# Fitting a nanobody to an HxlR-type helix-turn-helix protein

How can one binder satisfy a surface where long, charged side chains lie beside valines, prolines and aromatic rings? Burying the nonpolar groups is favorable, but covering a charge without offering it a partner has a cost. That is the problem posed by this site on a bacterial HTH hxlR-type domain-containing protein.

Target sequence: MNIEPNLCRVEDALEIIVGKWKPIILLHLLKNGTMRFSDLKRSIPNITQKMLTKNLRELENEDIIERFVYPQVPPKVEYSITEYGKELEPLLHAMHKWGVKHALHKQQYKFI

Starting nanobody: EVQLVESGGGLVQAGGSLRLSCVASGITIKNDAMAWYRQPPGNERDWVATIYKEITLYADSVKGRFTVSRDNAKNTLYLQMNSLEPEDTATYYCWDVDVDIWGQGTLVTVSS

Predicted complex (target, then binder):
Amino acid sequence: MNIEPNLCRVEDALEIIVGKWKPIILLHLLKNGTMRFSDLKRSIPNITQKMLTKNLRELENEDIIERFVYPQVPPKVEYSITEYGKELEPLLHAMHKWGVKHALHKQQYKFI
Amino acid sequence: EVQLVESGGGLVQAGGSLRLSCVASGITIKNDAMAWYRQPPGNERDWVATIYKEITLYADSVKGRFTVSRDNAKNTLYLQMNSLEPEDTATYYCWDVDVDIWGQGTLVTVSS
């Protein structure tokens, strides 16, 4: 399949996957299902509260994740990947596989 | 930096009223589940009230006397406390449940 370079929508996808945090957040939700904010923060090394907040709100705004609020005692808020967001899983998988291949290629090539 | 800062605490006679404020900075709270908790001297934190959108919930001990509200333009959560009793004496904390952040607290002392 040919992509017309000046009409491509690749940048729309990149807004989701470019950066350190959104792919990692999505992979945790894909693996673990529903998670609280504190669970995500504890699971992702070196993410700050501000970074996690920003990324979760951006992902929610794009309908990639959803937020469930339970105004109970104690109140609870949970995050899950949406059915729409799960469509990113094959893309994330392909990117991971290429990243592994590139790391190996770089190890063999980098000092020629 | 993400911060919640409570204010409005102080000394008040039984039967009096106070209005607590919780000002958020570094995040927008208008779509978050927000809660008030209180910690009596020498005791654990107890739930007081929760607000999410149009939903408000109150502990039985404060129902009819306390009102939680928010002003989204000021990014501020409020707790109106009426008909105060000595057992309402505590440090009052606001909590953003969505991002799991607490304020530093404001002390309320109700004397006979």

The structures and binding changes described here all come from computation, not measurement. Residues are numbered sequentially along each chain, without an antibody numbering scheme. Each step makes one or more substitutions in the parent, the best design so far, and is judged against it.

The site has a helical part (target F37, Q49, K50, T53 and R57), strands (R67, V69, K76, V77 and Y79) and a loop (P71 to P75).

## The strands and neighboring helices

Does D98P, in the nanobody's CDR3, sacrifice predicted binding strength? Yes, strength is sacrificed. In the parent, D98 forms a salt bridge with target R67, packs against R67 and V77, and makes a backbone hydrogen bond to Y79. Proline removes the charge and restricts the backbone, but the variant has no reliable pose to show whether either matters. The parent stays.

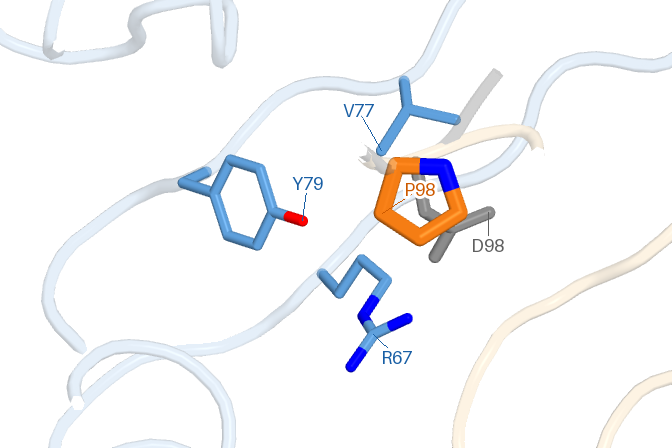
D98P near target R67, V77 and Y79, with the old side chain gray, the new one orange and target residues blue. Only one of the repeated predictions is pictured each time, with dashes for its possible hydrogen bonds; the text follows the consensus of the predictions, so the two can differ.

After A33L in CDR1, is the nanobody expected to bind more or less avidly? More avidly, it seems. Alanine only grazes target V69 and V77, whereas leucine packs against both and reaches P71, P75 and K76. The longer side chain probably fills a largely nonpolar space that a methyl group leaves open. This variant becomes the parent.

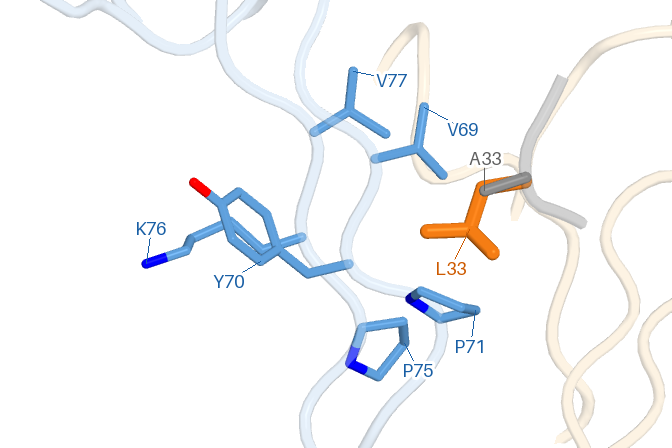
A33L beside target V69, P71, P75, K76 and V77.

What is the predicted consequence of I27V+T28S+V99I? Enhanced binding. In CDR1, V27 brushes target T53 and R57, where isoleucine had no steady contact, and S28 keeps the backbone hydrogen bond to R57. In CDR3, I99 retains valine's packing on F37 and backbone bond to Q49 while adding T53. Binder V2 gains contact with Q49 as I101 loses it, and L33 slips off K76. Fuller packing at 99 may help, but no substitution can be credited alone. All three are carried forward.

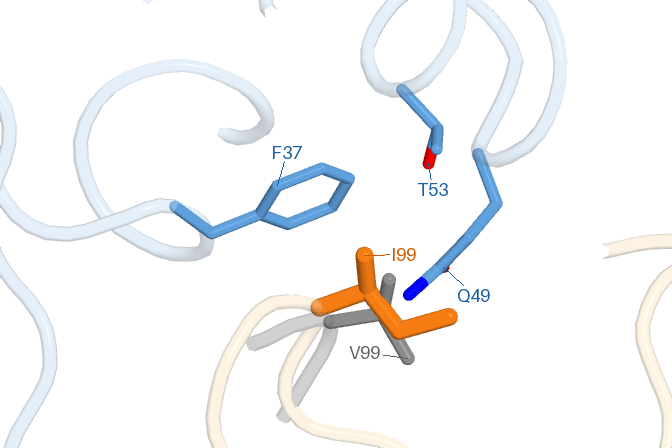
V99I with target F37, Q49 and T53.

Does L33V make the nanobody stick better in the model? No, it makes binding far worse. The parent's leucine spans target V69, P71, P75 and V77, while the variant cannot be placed with confidence. Valine is shorter and branches next to the backbone. Since the still smaller alanine allowed a pose earlier, shape may matter as well as reach. Leucine stays.

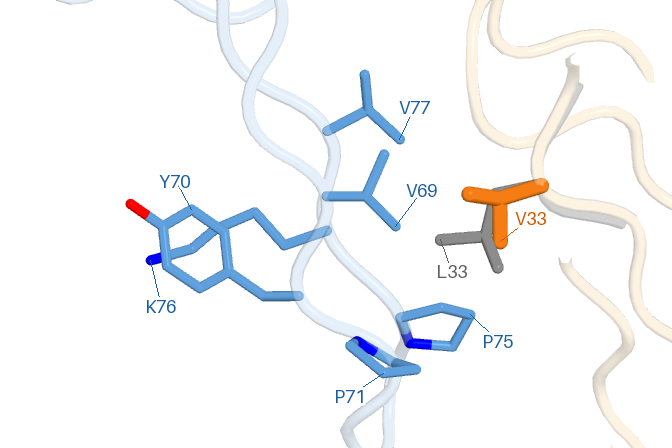
L33V near target V69, P71, P75 and V77.

Is D98W predicted to cost binding strength? Yes, a great deal. No dependable pose remains in place of aspartate's contacts with target R67, V77 and Y79. A large indole may simply not fit against these strands, and the substitution is dropped.

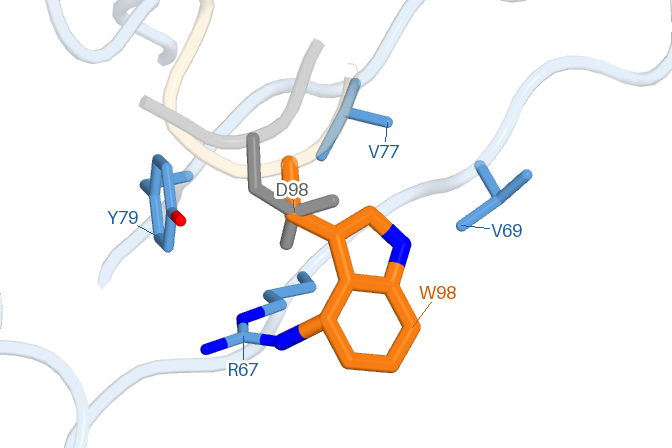
D98W near target R67, V69, V77 and Y79.

## CDR2 and the target's proline-rich loop

With G26A+Y52D+L57S, is modelled binding more or less avid? Less avid, it seems. Binder position 26 skims target K50 either way. In CDR2, D52 scarcely reaches V69, on which tyrosine packed, and S57 gives up leucine's contact with P71. Binder L33 and T50 also lose P71, and I99 loses its bond to Q49. Small polar side chains probably cover this nonpolar patch poorly, though the individual effects are not separated. The parent is kept.

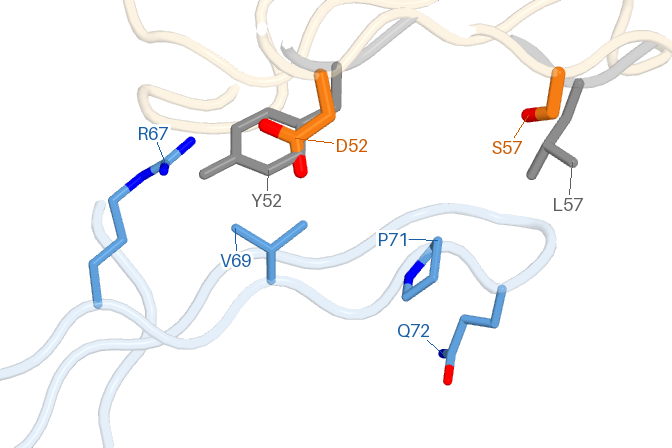
Y52D and L57S with target R67, V69, P71 and Q72.

What does L57E+D98E+I99L do to predicted binding? It leaves it essentially unaltered. Binder E57 still packs on target P71 and adds a hydrogen bond to Q72. E98 keeps the R67 salt bridge, hydrogen-bonds to Y79 and packs on F37, V77 and Y79. L99, however, holds F37 but loses T53 and Q49. Elsewhere, binder T50 bonds to the backbone of P71, I55 gains P71 and L33 regains K76, while V2 and S28 lose their hold on the helices. Gains and losses may cancel, and none of these substitutions is kept.

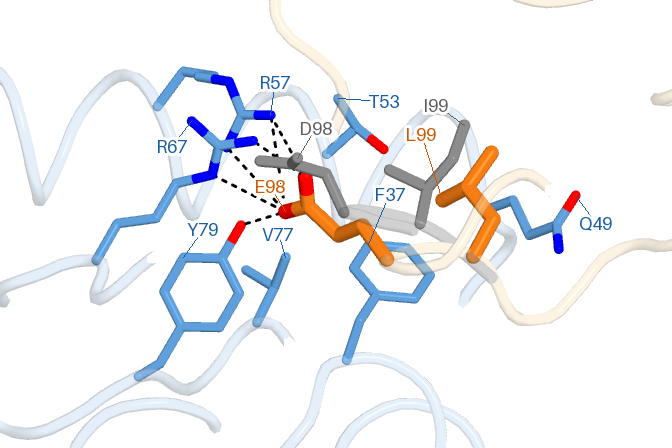
D98E and I99L among target F37, Q49, T53, R67, V77 and Y79.

Should D32N+T50R+D98Y help the nanobody stick? No, predicted binding is far worse. In the parent, D32 and D98 pair with target R57 and R67, and binder T50 rests on P71. The variant has no trustworthy pose. Removing both acids and adding an arginine plausibly suits this basic site badly, although crowding could also contribute. The set is discarded.

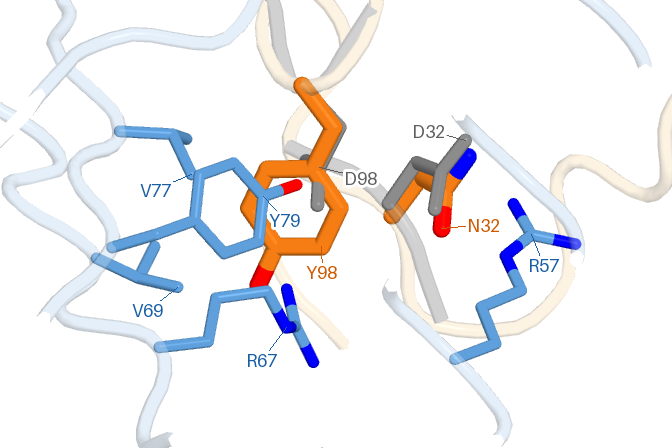
D98Y and D32N, laid onto the parent's pose, near target R57, R67, V77 and Y79.

## The helical face

Does I99W give up computed binding strength? Yes, by a wide margin. Isoleucine packs between target F37 and T53, with its backbone bonded to Q49, whereas tryptophan yields no convincing complex. Its fused rings may exceed the room available, so I99 remains.

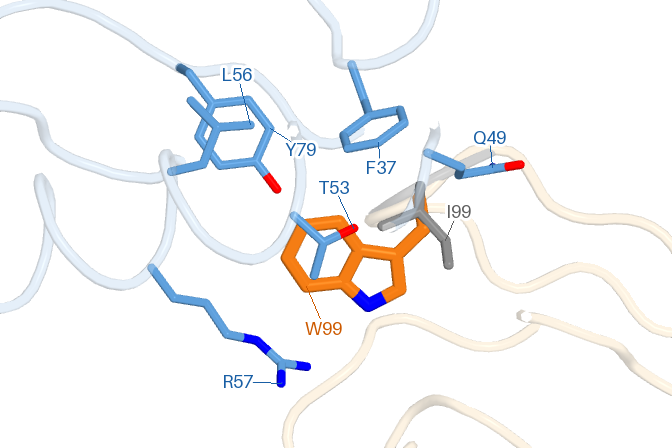
I99W near target F37, Q49, T53 and R57.

After V27F, should we expect more or less avid binding? Apparently neither; binding looks unchanged. Valine brushes target T53 and R57, and phenylalanine only brushes R57. This CDR1 position seems too peripheral for a larger nonpolar group to pay off. The parent keeps valine.

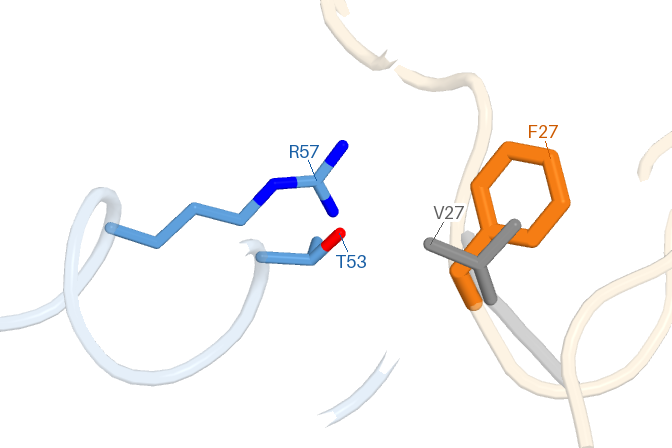
V27F beside target T53 and R57.

How does I99F affect predicted binding? It is about unaltered. Phenylalanine keeps isoleucine's contacts with target F37, T53 and Q49 and extends to R57. Binder D100 gains a backbone bond to Q49, L33 packs on K76, and D98 packs on R67. Against that, binder V2 loses Q49, Y37 loses P75, and D100 loses S38. The ring fits, but these shifts may offset its benefit, and it is not adopted at this step.

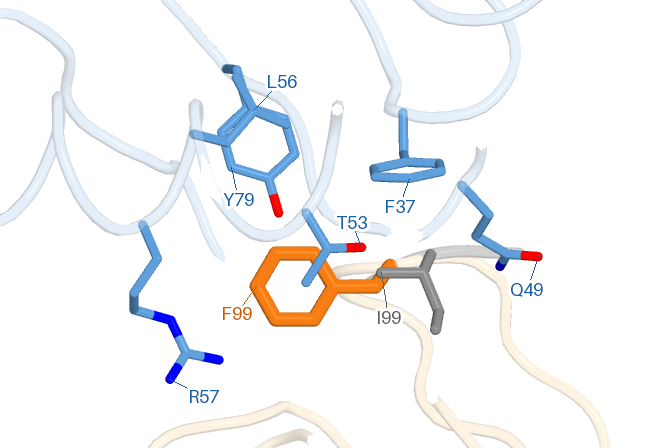
I99F with target F37, Q49, T53, R57 and Y79.

## CDR1 and CDR3 across the site

Does G26A+L33I+D98L improve the modelled grip? No, it makes it far worse. Without a credible pose, neither the parent's L33 packing on the target's strands and loop nor its D98 bridge to R67 can be followed into the variant. Isoleucine branches near the backbone as valine does, which could matter at 33, but the accompanying substitutions prevent assigning blame. The parent stands.

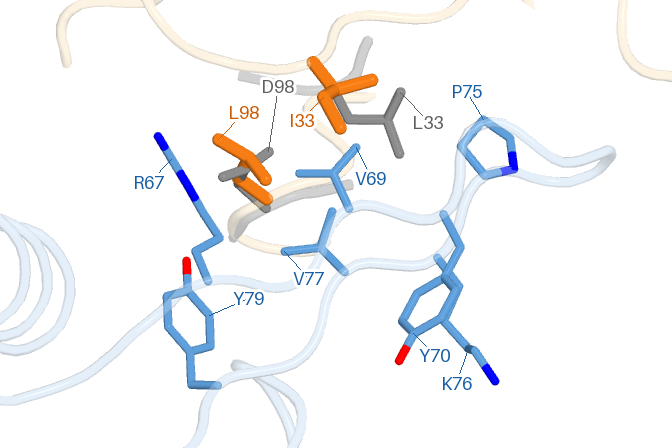
L33I and D98L near target R67, V69, P75, V77 and Y79.

Is predicted strength sacrificed by L33R? Yes, heavily. Leucine lies among target V69, P71, P75 and V77, and the arginine variant finds no reliable placement. A charged group would probably be costly to bury among these nonpolar residues. L33 is retained.

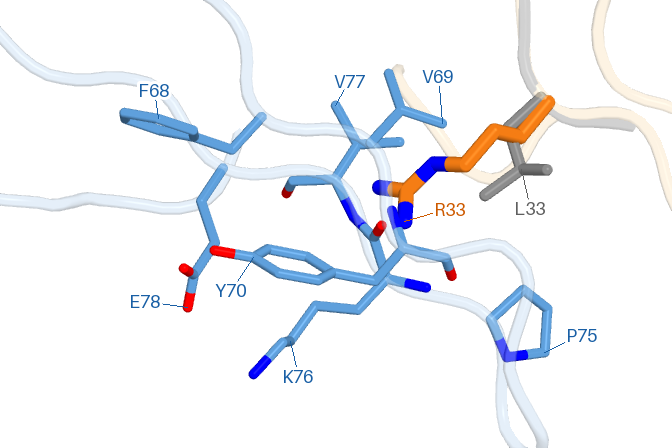
L33R, laid onto the parent's pose, near target V69, P75, K76 and V77.

Is G26K expected to bind more or less avidly? Neither, it appears. Glycine just grazes target K50, and lysine makes no lasting contact. Its charge probably stays in solvent at the edge of the interface. The parent is unchanged.

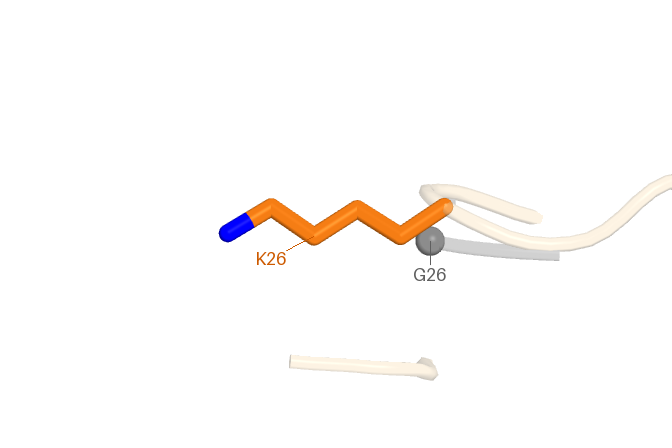
G26K, with no target residue close enough to be drawn.

What is the predicted effect of D98P on the present parent? Enhanced binding. Proline gives up aspartate's salt bridge but packs on target R67 and V77 and keeps the backbone bond to Y79. Binder D32 now pairs with R67, while N31 loses its backbone bond to R67, T50 loses P71, and D100 loses S38. Proline may steady CDR3 while D32 takes over the charge pairing. The same substitution hurt the starting design, so its value appears to depend on the intervening changes, though the contacts do not show which. P98 is carried forward.

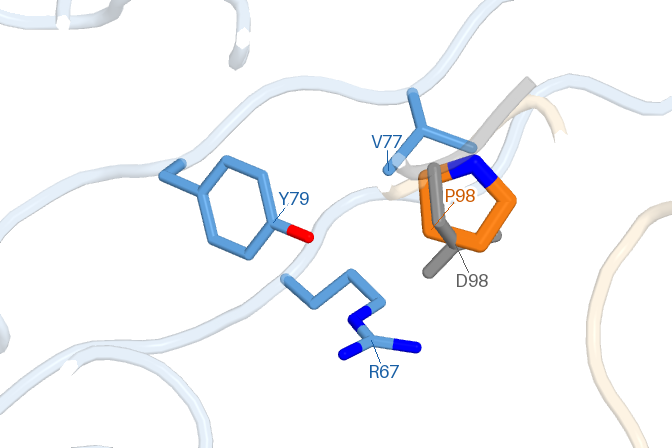
D98P with target R67, V77 and Y79.

With P98 in place, does I99F make the nanobody stick better? Yes, it improves predicted binding. As before, the ring adds target R57 to the packing on F37 and T53, the backbone bond to Q49 persists, and binder D100 also bonds to Q49. D32 loses its bridge to R57 but keeps R67. This parent differs from the earlier one only by P98, which may position the loop so that the ring pays off. F99 is kept.

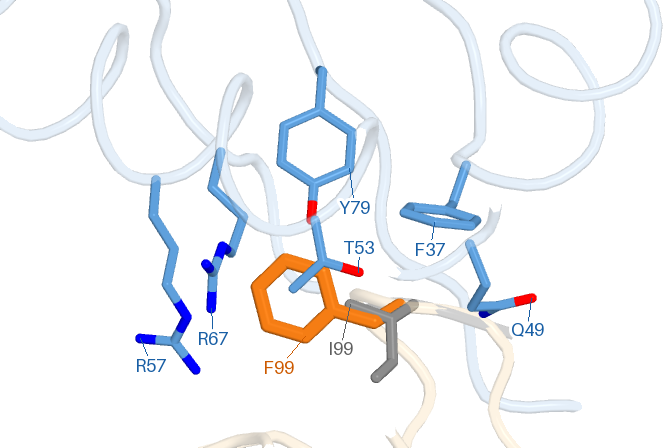
I99F among target F37, Q49, T53, R57, R67 and Y79.

## What this target wants

The best design carries I27V+T28S+A33L+D98P+V99F relative to the start. It is predicted to bind far better, with moderate confidence in its modelled interface.

Final nanobody: EVQLVESGGGLVQAGGSLRLSCVASGVSIKNDLMAWYRQPPGNERDWVATIYKEITLYADSVKGRFTVSRDNAKNTLYLQMNSLEPEDTATYYCWDVPFDIWGQGTLVTVSS

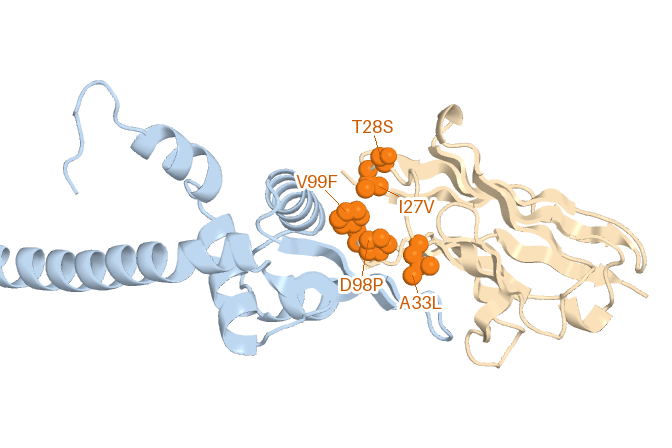
The whole final complex, with the target pale blue, the binder pale orange and side chains that differ from the start as orange spheres.

The predictions favor nonpolar cover for the target's strands and loop. Leucine is the preferred residue among those tried at binder position 33, reaching V69, P71, P75 and V77. Around it, binder Y52 packs on V69, L57 on P71, W47 on V73, and Y37, W95 and V97 on P75. Apart from L33, these roles are read mainly from contacts.

In CDR3, the predictions favor proline at 98 together with phenylalanine at 99, in the setting of the other retained substitutions. That pair packs on target R67, V77, F37, T53 and R57 and makes backbone bonds to Y79 and Q49. Target R67 keeps an acidic partner, finally binder D32, while the backbone of S28 holds R57. Binder positions 26 and 27 appear to offer little.

The predictions argue against valine or arginine at 33, tryptophan at 98 or 99, and, less certainly, small polar residues at both 52 and 57 or removal of both acids that face the target's arginines. They also suggest retesting a substitution once its neighbors have changed.